# Side-chain changes in a minibinder against *Rickettsia bellii* A1I_04385

The starting design is a 75-residue, three-helix minibinder that cannot be placed with confidence on its target, the UPF0235 protein A1I_04385 from *Rickettsia bellii*. All structures and binding changes described here are computational predictions, not experimental observations.

Target sequence: MKFFVYNPLLKTASLNIKVKAAAKSNDIKEFIIINDVLHLKLSIKAHAQQGKANEEIINFLAKEWQLLRSNLEITKGHTNSLKTILIKNIDEEYLNLILKPYIK

Starting design: SEKIKRRRRMLLYILEYIYKSLKDKNVSEEIKELLKEYEEFKEKVDEDSEEDYKKLEEILERLKELKEEEARRRQ

Predicted structure:
């Protein structure tokens, strides 16, 4: 069971997340299993309306993981709490390093 | 708190990753000076000091700026 799907030729990764909008704080929790797929649990202060949560997710993750905003994209689940993030121009070793604290 | 401790560990992991990736490369003198500053400072960091971790954040931010400037010069 993989924490993300990595494409070494493109240097991209797909990461599944579960988002709680309208939370008290922005935070990255832990990986959880939903339908036999690992999702990184997030809480985001923004409400889900009008794409504000999606913008805040990208801003928050870019800052937390020291990545460029332009290298992060939501590719699935734009209006769903279950989303997929595409991370571009990423080394697999770096991604493993930054995700490790969220693994129990 | 556990959130703060996780963020601090993440900061140290990222800095050490960047340090190892650059220390043996032909980089600008300004980058070399920052890598030396990090190497010396990391031995003095008080794990409970917010001020010390803020300084680590500043070193990271400056390294990122210089790496971006170097990338632009290469095209």
């Amino acid at each position: 069971m993989k924490f993300f799907v990595y494409n070494p030729l493109l240097k991209t990764a797909s990461l599944n997340i579960k988002v709680k909008a309208a939370a008290k704080s922005n935070d990255i929790k832990e990986f959880i299993i939903i339908n036999d797929v690992l999702h990184l649990k997030l809480s985001i202060k923004a409400h889900a309306q009008q794409g504000k949560a999606n913008e805040e997710i990208i801003n928050f993750l870019a800052k937390e993981w020291q990545l460029l905003r332009s290298n992060l994209e939501i590719t699935k689940g734009h209006t769903n709490s279950l989303k997929t993030i595409l991370i571009k121009n990423i080394d697999e070793e770096y991604l493993n390093l930054i995700l490790k604290p969220y693994i129990k | 708190s556990e959130k703060i401790k996780r963020r601090r560990r993440m900061l140290l992991y990222i800095l050490e990753y960047i340090y190892k990736s650059l220390k043996d490369k032909n980089v600008s003198e300004e980058i070399k000076e920052l890598l030396k500053e990090y190497e010396e400072f990391k031995e003095k960091v008080d794990e409970d000091s917010e001020e010390d971790y803020k300084k680590l954040e500043e070193i990271l931010e400056r390294l990122k700026e210089l790496k971006e400037e170097e990338a632009r010069r290469r095209q």

Each variant is made from the running best, initially the starting design, and compared with it. Changed residues always belong to the binder.

## Helix 1 and helix 3

The first variant has tyrosine in place of Ile14, a helix 1 residue with no assignable target partners. The change is classified as affinity-reducing in the prediction and is dropped. The binder's placement remains uncertain, so contacts cannot explain the loss.

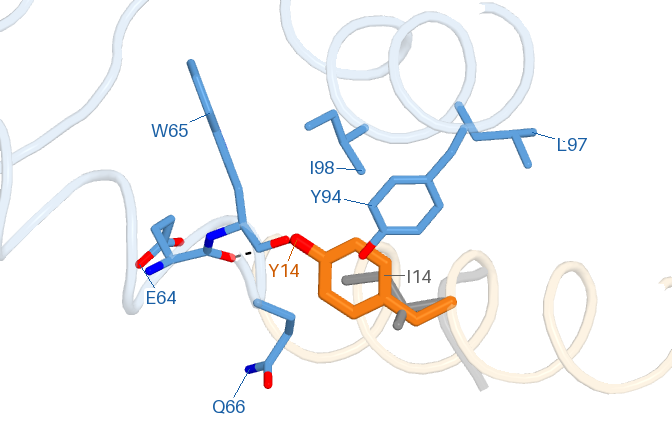
Tyrosine (orange) in place of binder Ile14 (gray), with target residues in blue, including Trp65, Gln66, Tyr94 and Ile98. In every panel, a dashed line is a polar contact in that particular model; the text follows the consensus of the predictions, so the two can differ.

The next variant combines isoleucine in place of Arg6, tyrosine in place of Arg7 and phenylalanine in place of Tyr13, all on helix 1 and without defined contacts. Our calculations indicate that the set disfavors complex formation, and it is discarded. It removes two positive charges and a hydroxyl, but no reliable structure shows which matters.

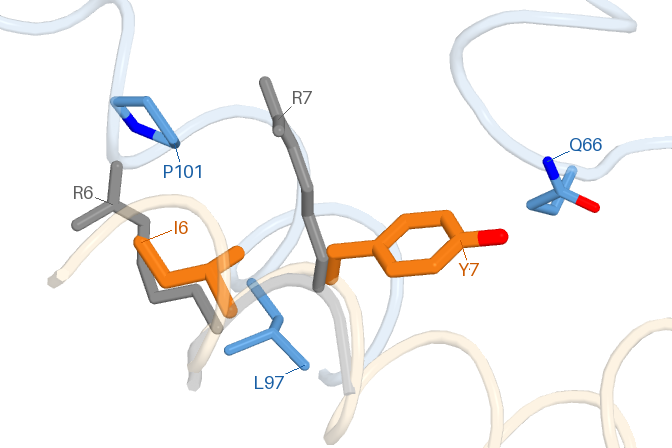
Isoleucine and tyrosine in place of Arg6 and Arg7, with the earlier binder superposed and target Gln66, Leu97 and Pro101 shown.

Leucine in place of Arg9 on helix 1 is paired with lysine in place of Glu65 on helix 3; neither original residue has a known partner. One would expect this variant to bind about as tightly as the running best. It also lacks a dependable placement and is not kept.

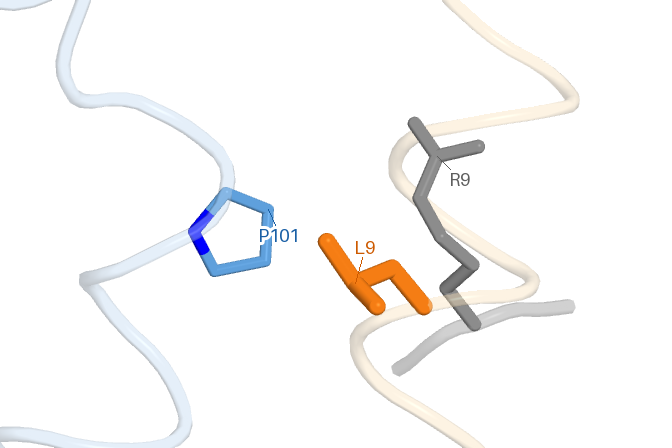
Leucine in place of Arg9, with target Pro101.

Asparagine in place of Lys3 and valine in place of Arg6 shorten two basic side chains early in helix 1, whose contacts are unresolved. The predicted outcome is a loss of affinity, and the starting design stands. The lost positive charge may matter, although the complex is too uncertain to confirm this.

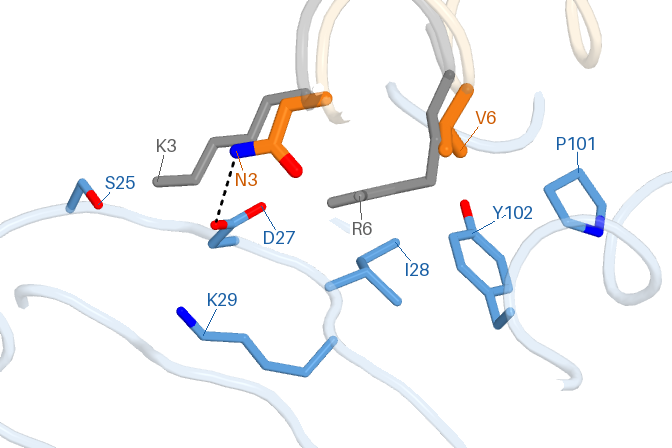
Asparagine and valine in place of Lys3 and Arg6, with target residues including Ser25, Asp27, Ile28 and Lys29.

Lysine in place of Glu61 reverses a charge on helix 3, at a position with no established contacts. Relative to the running best, the change is predicted to give a roughly equivalent binder. No clear binding mode emerges, and Glu61 stays.

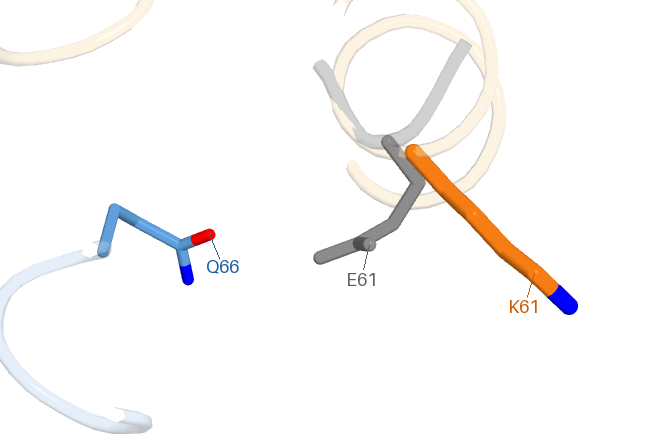
Lysine in place of Glu61, with target Gln66.

Glutamine in place of Lys3 on helix 1 accompanies phenylalanine in place of Glu68 on helix 3, again at positions without assignable partners. Modelled engagement of the target persists essentially unchanged. The binder's orientation is still unresolved, and neither change is retained.

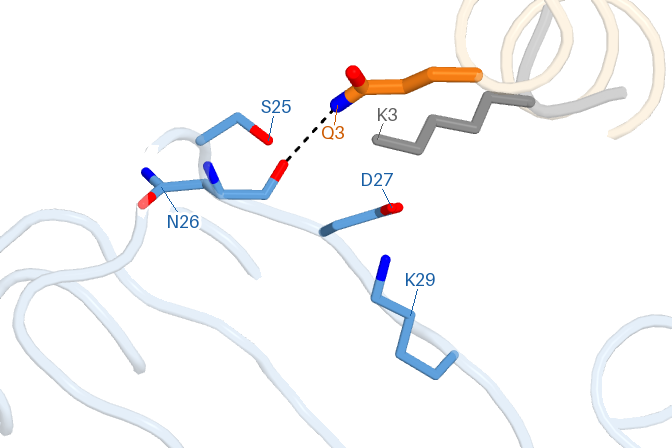
Glutamine in place of Lys3, with target Ser25, Asn26, Asp27 and Lys29.

## Positions 9 and 10 and the supporting helices

Isoleucine in place of Met10 alters a helix 1 residue whose partners are likewise undefined. The computed classification is affinity-enhancing, and the variant becomes the running best. The binder now has a credible placement, with Ile10 resting against target Ile98, Pro101 and Tyr102. A branched side chain, less flexible than methionine, plausibly fits this nonpolar helical surface better.

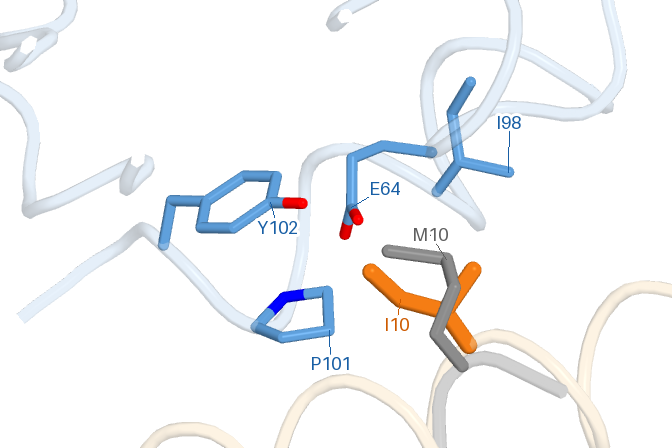
Isoleucine in place of Met10, with target Glu64, Ile98, Pro101 and Tyr102.

Leucine in place of Arg9 and lysine in place of Glu65 are now made alongside Ile10. Here Arg9 only grazes target Pro101, and Glu65 has no lasting contact. Our calculations indicate that the pair favors complex formation, and both changes are carried forward. Leu9 sits against target Pro101 while Lys65 remains unengaged, so nonpolar packing on the proline ring is the likelier cause, though it is not isolated. The same pair is neutral in the starting design, which suggests that it helps only once the helix is seated.

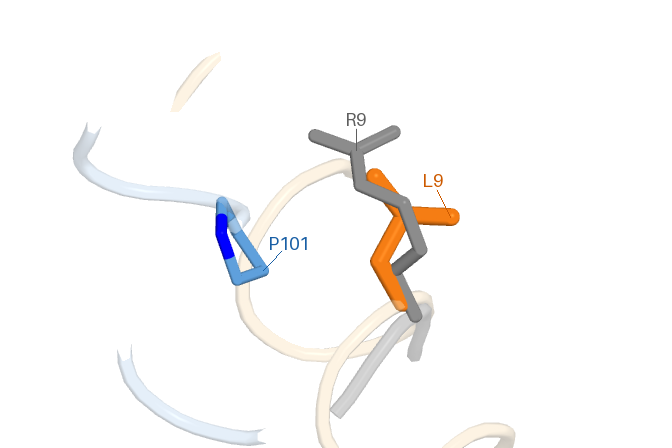
Leucine in place of Arg9, shown with Pro101 of the target.

Valine in place of Ile10 comes with two helix 3 changes, proline in place of Glu50 and arginine in place of Lys55. At this stage Ile10 touches target Pro101 and Tyr102, and the other two have no persistent partners. One would expect this variant to bind more tightly, and it becomes the running best. Val10 keeps both contacts, Pro50 and Arg55 make none, and binder Lys3 gains a hydrogen bond to target Ser25. The smaller valine may let helix 1 settle differently, but the three contributions cannot be separated.

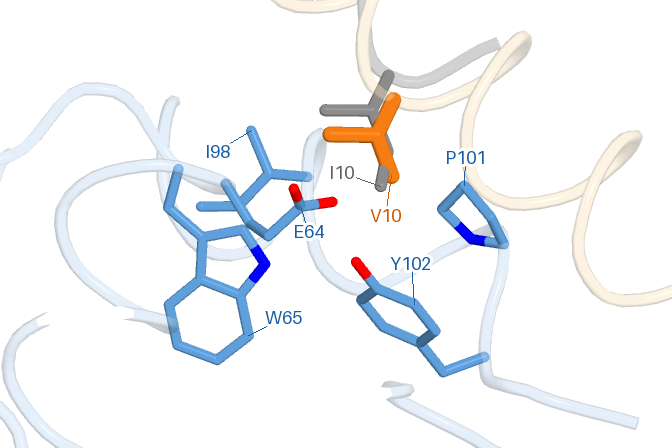
Valine in place of Ile10, with target residues including Ile98, Pro101 and Tyr102.

Glutamine in place of Lys36 and aspartate in place of Glu43 alter helix 2 residues that do not consistently reach the target. The predicted outcome is no appreciable change in affinity, and the pair is set aside. Neither new residue engages the target. Salt bridges appear from binder Glu2 to target Lys104 and from binder Glu61 to target Lys63, but may add little because water competes for such charges.

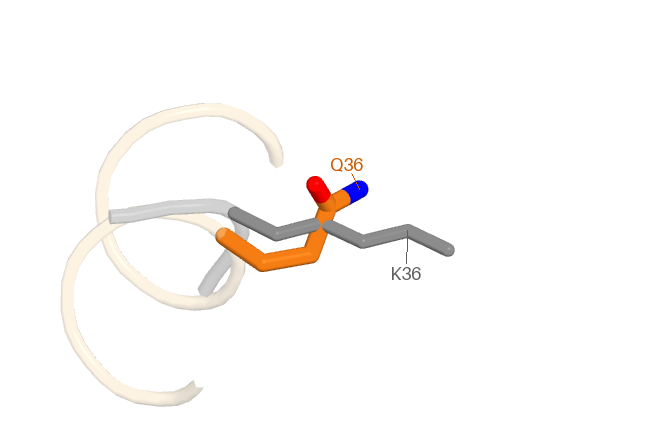
Glutamine in place of Lys36, with no target residue near enough to draw.

## Positions 10, 14 and 17 along helix 1

The next variant has isoleucine in place of Val10 and lysine in place of Ile14. Val10 contacts target Pro101 and Tyr102, while Ile14 lies against target Trp65, Gln66, Tyr94 and Ile98. Relative to the running best, the pair is predicted to make a far poorer binder, and it is rejected. The complex can no longer be modelled reliably. Since Ile10 supports a defined interface in earlier variants, the likelier cause is Lys14, which brings a charge to a largely nonpolar patch.

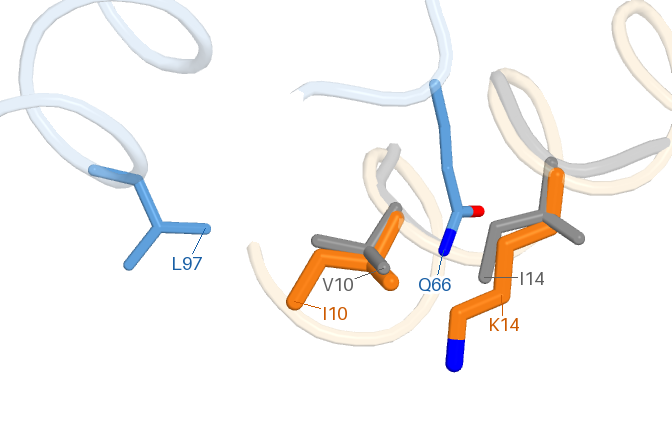
Isoleucine and lysine in place of Val10 and Ile14, with the earlier binder superposed and target Gln66 and Leu97 shown.

Phenylalanine in place of Tyr17 removes the hydroxyl from a residue that hydrogen-bonds to target Asp91 and leans on target Glu93, Tyr94 and Leu97. Predicted engagement of the target remains about the same, so Tyr17 stays. Phe17 touches all four residues without the hydrogen bond, suggesting that the ring supplies most of this position's contribution.

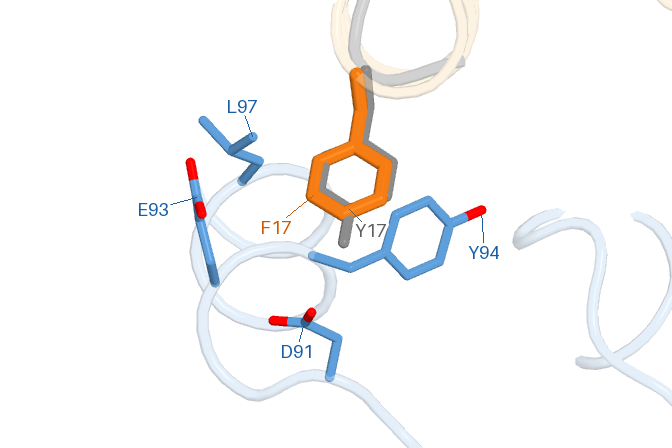
Phenylalanine in place of Tyr17, with target Asp91, Glu93, Tyr94 and Leu97.

Isoleucine in place of Val10 is next combined with arginine in place of Ile14 and, on helix 3, glutamate in place of Pro50. Val10 covers target Pro101 and Tyr102, Ile14 covers the patch around target Trp65 and Tyr94, and Pro50 has no regular partner. The variant is classified as affinity-reducing in the prediction and is dropped. The binder sits differently: Ile10 meets target Leu97, Arg14 merely brushes target Gln66, and Glu50 remains unengaged. As with lysine, a charge at position 14 probably displaces the helix, since the other two changes restore previously tolerated residues.

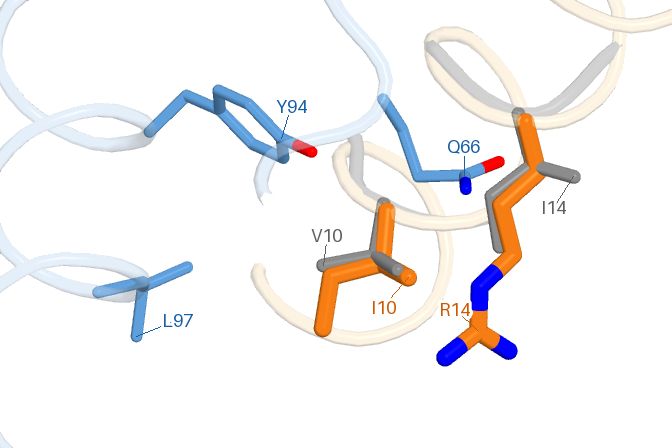
Isoleucine and arginine in place of Val10 and Ile14, with the earlier binder superposed and target Gln66, Tyr94 and Leu97 shown.

## The periphery and the helix 1 face

Glutamine in place of Lys36 on helix 2 and glutamine in place of Lys67 on helix 3 remove two charges that have no stable target partners. Our calculations indicate that the pair slightly favors complex formation, and both changes enter the running best. Neither glutamine makes a lasting contact, although binder Lys64 now rests against target Gln66. The small effect is presumably indirect.

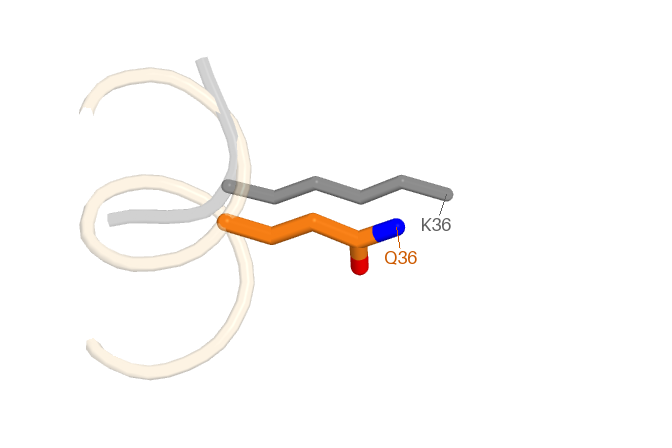
Glutamine in place of Lys36, with the target too distant to appear.

Leucine in place of Lys3, tryptophan in place of Leu9 and phenylalanine in place of Tyr17 are combined on helix 1. Lys3 hydrogen-bonds to the backbone of target Asn26 and touches target Asp27, Leu9 contacts target Pro101, and Tyr17 meets target Asp91, Glu93, Tyr94 and Leu97. One would expect this variant to bind far more weakly than the running best, and it is discarded. No trustworthy placement remains. Phe17 alone is neutral, so the likely causes are the loss of lysine beside an acidic residue, the bulk of tryptophan, or both.

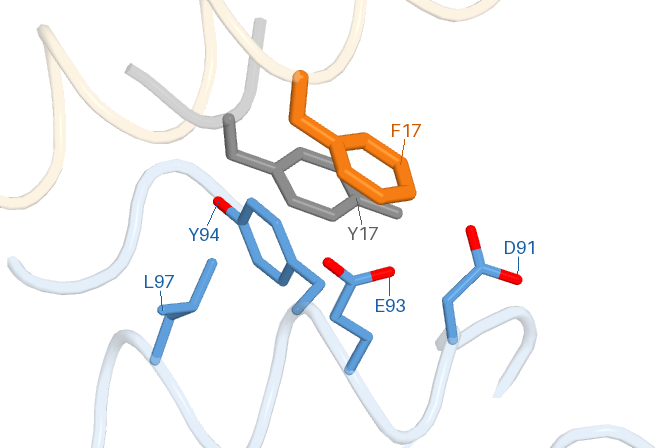
Phenylalanine in place of Tyr17, shown with Asp91, Glu93, Tyr94 and Leu97 of the target.

Aspartate in place of Asn26, in a binder loop, is paired with tyrosine in place of Glu39 on helix 2; neither original residue maintains a target contact. The predicted outcome is essentially unchanged affinity, and the running best stands. Both new residues stay out of the interface, which may explain the result, and binder Ile14 loses its contact with target Ile98 at no evident cost.

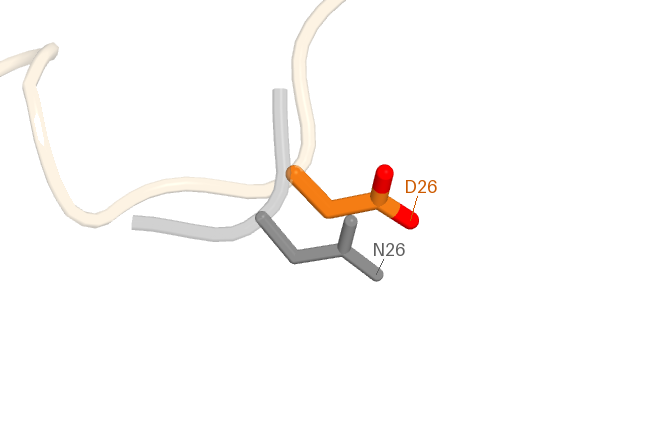
Aspartate in place of binder Asn26, with no target residue within drawing range.

## The whole interface

The best design overall carries Leu9, Val10, Gln36, Pro50, Arg55, Lys65 and Gln67. It is predicted to bind far better than the starting design, and its interface is modelled with moderate confidence.

Final design: SEKIKRRRLVLLYILEYIYKSLKDKNVSEEIKELLQEYEEFKEKVDEDSPEDYKRLEEILERLKKLQEEEARRRQ

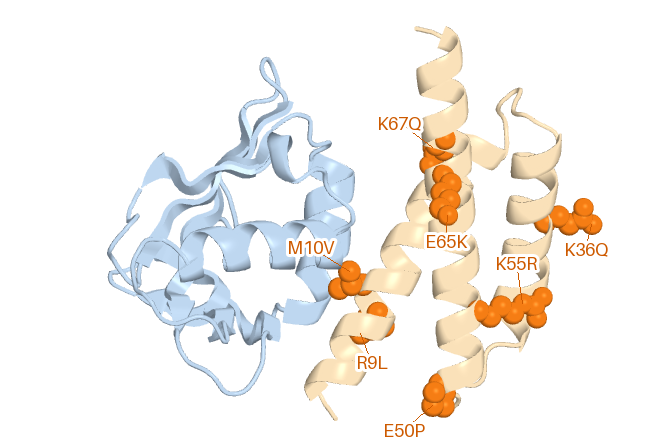
The final complex, with the target in pale blue, the binder in pale orange and side chains that differ from the starting design as orange spheres.

The predictions favor a helix that presents a nonpolar stripe to target Tyr94, Leu97, Ile98, Pro101 and Tyr102. Binder position 10 suits a compact branched residue, valine or isoleucine, and position 9 appears to suit leucine against target Pro101. Binder Tyr13 spans target Leu97 and Pro101. Position 14 favors isoleucine beside target Trp65 and Tyr94, while position 17 accepts either tyrosine or phenylalanine.

Basic binder residues line the edge of this stripe. Lys3 hydrogen-bonds to the backbone of target Asn26, Arg6 forms a salt bridge with target Asp27 and a hydrogen bond to the backbone of target Ile28, and Arg7 pairs with target Glu64. From helix 3, binder Leu60 and Lys64 both contact target Gln66, the lysine through a hydrogen bond as well.

The predictions disfavor tyrosine at position 14. They also disfavor variants with a positive charge there, an aliphatic residue in place of Arg6, or Leu3 together with Trp9, although these are tested only alongside other changes. Changes confined to positions outside the interface do little, even when new salt bridges appear. The favored binder keeps modestly sized hydrophobic side chains at positions 9, 10 and 14, aromatic rings at 13 and 17, and positive charges facing target Asp27 and Glu64.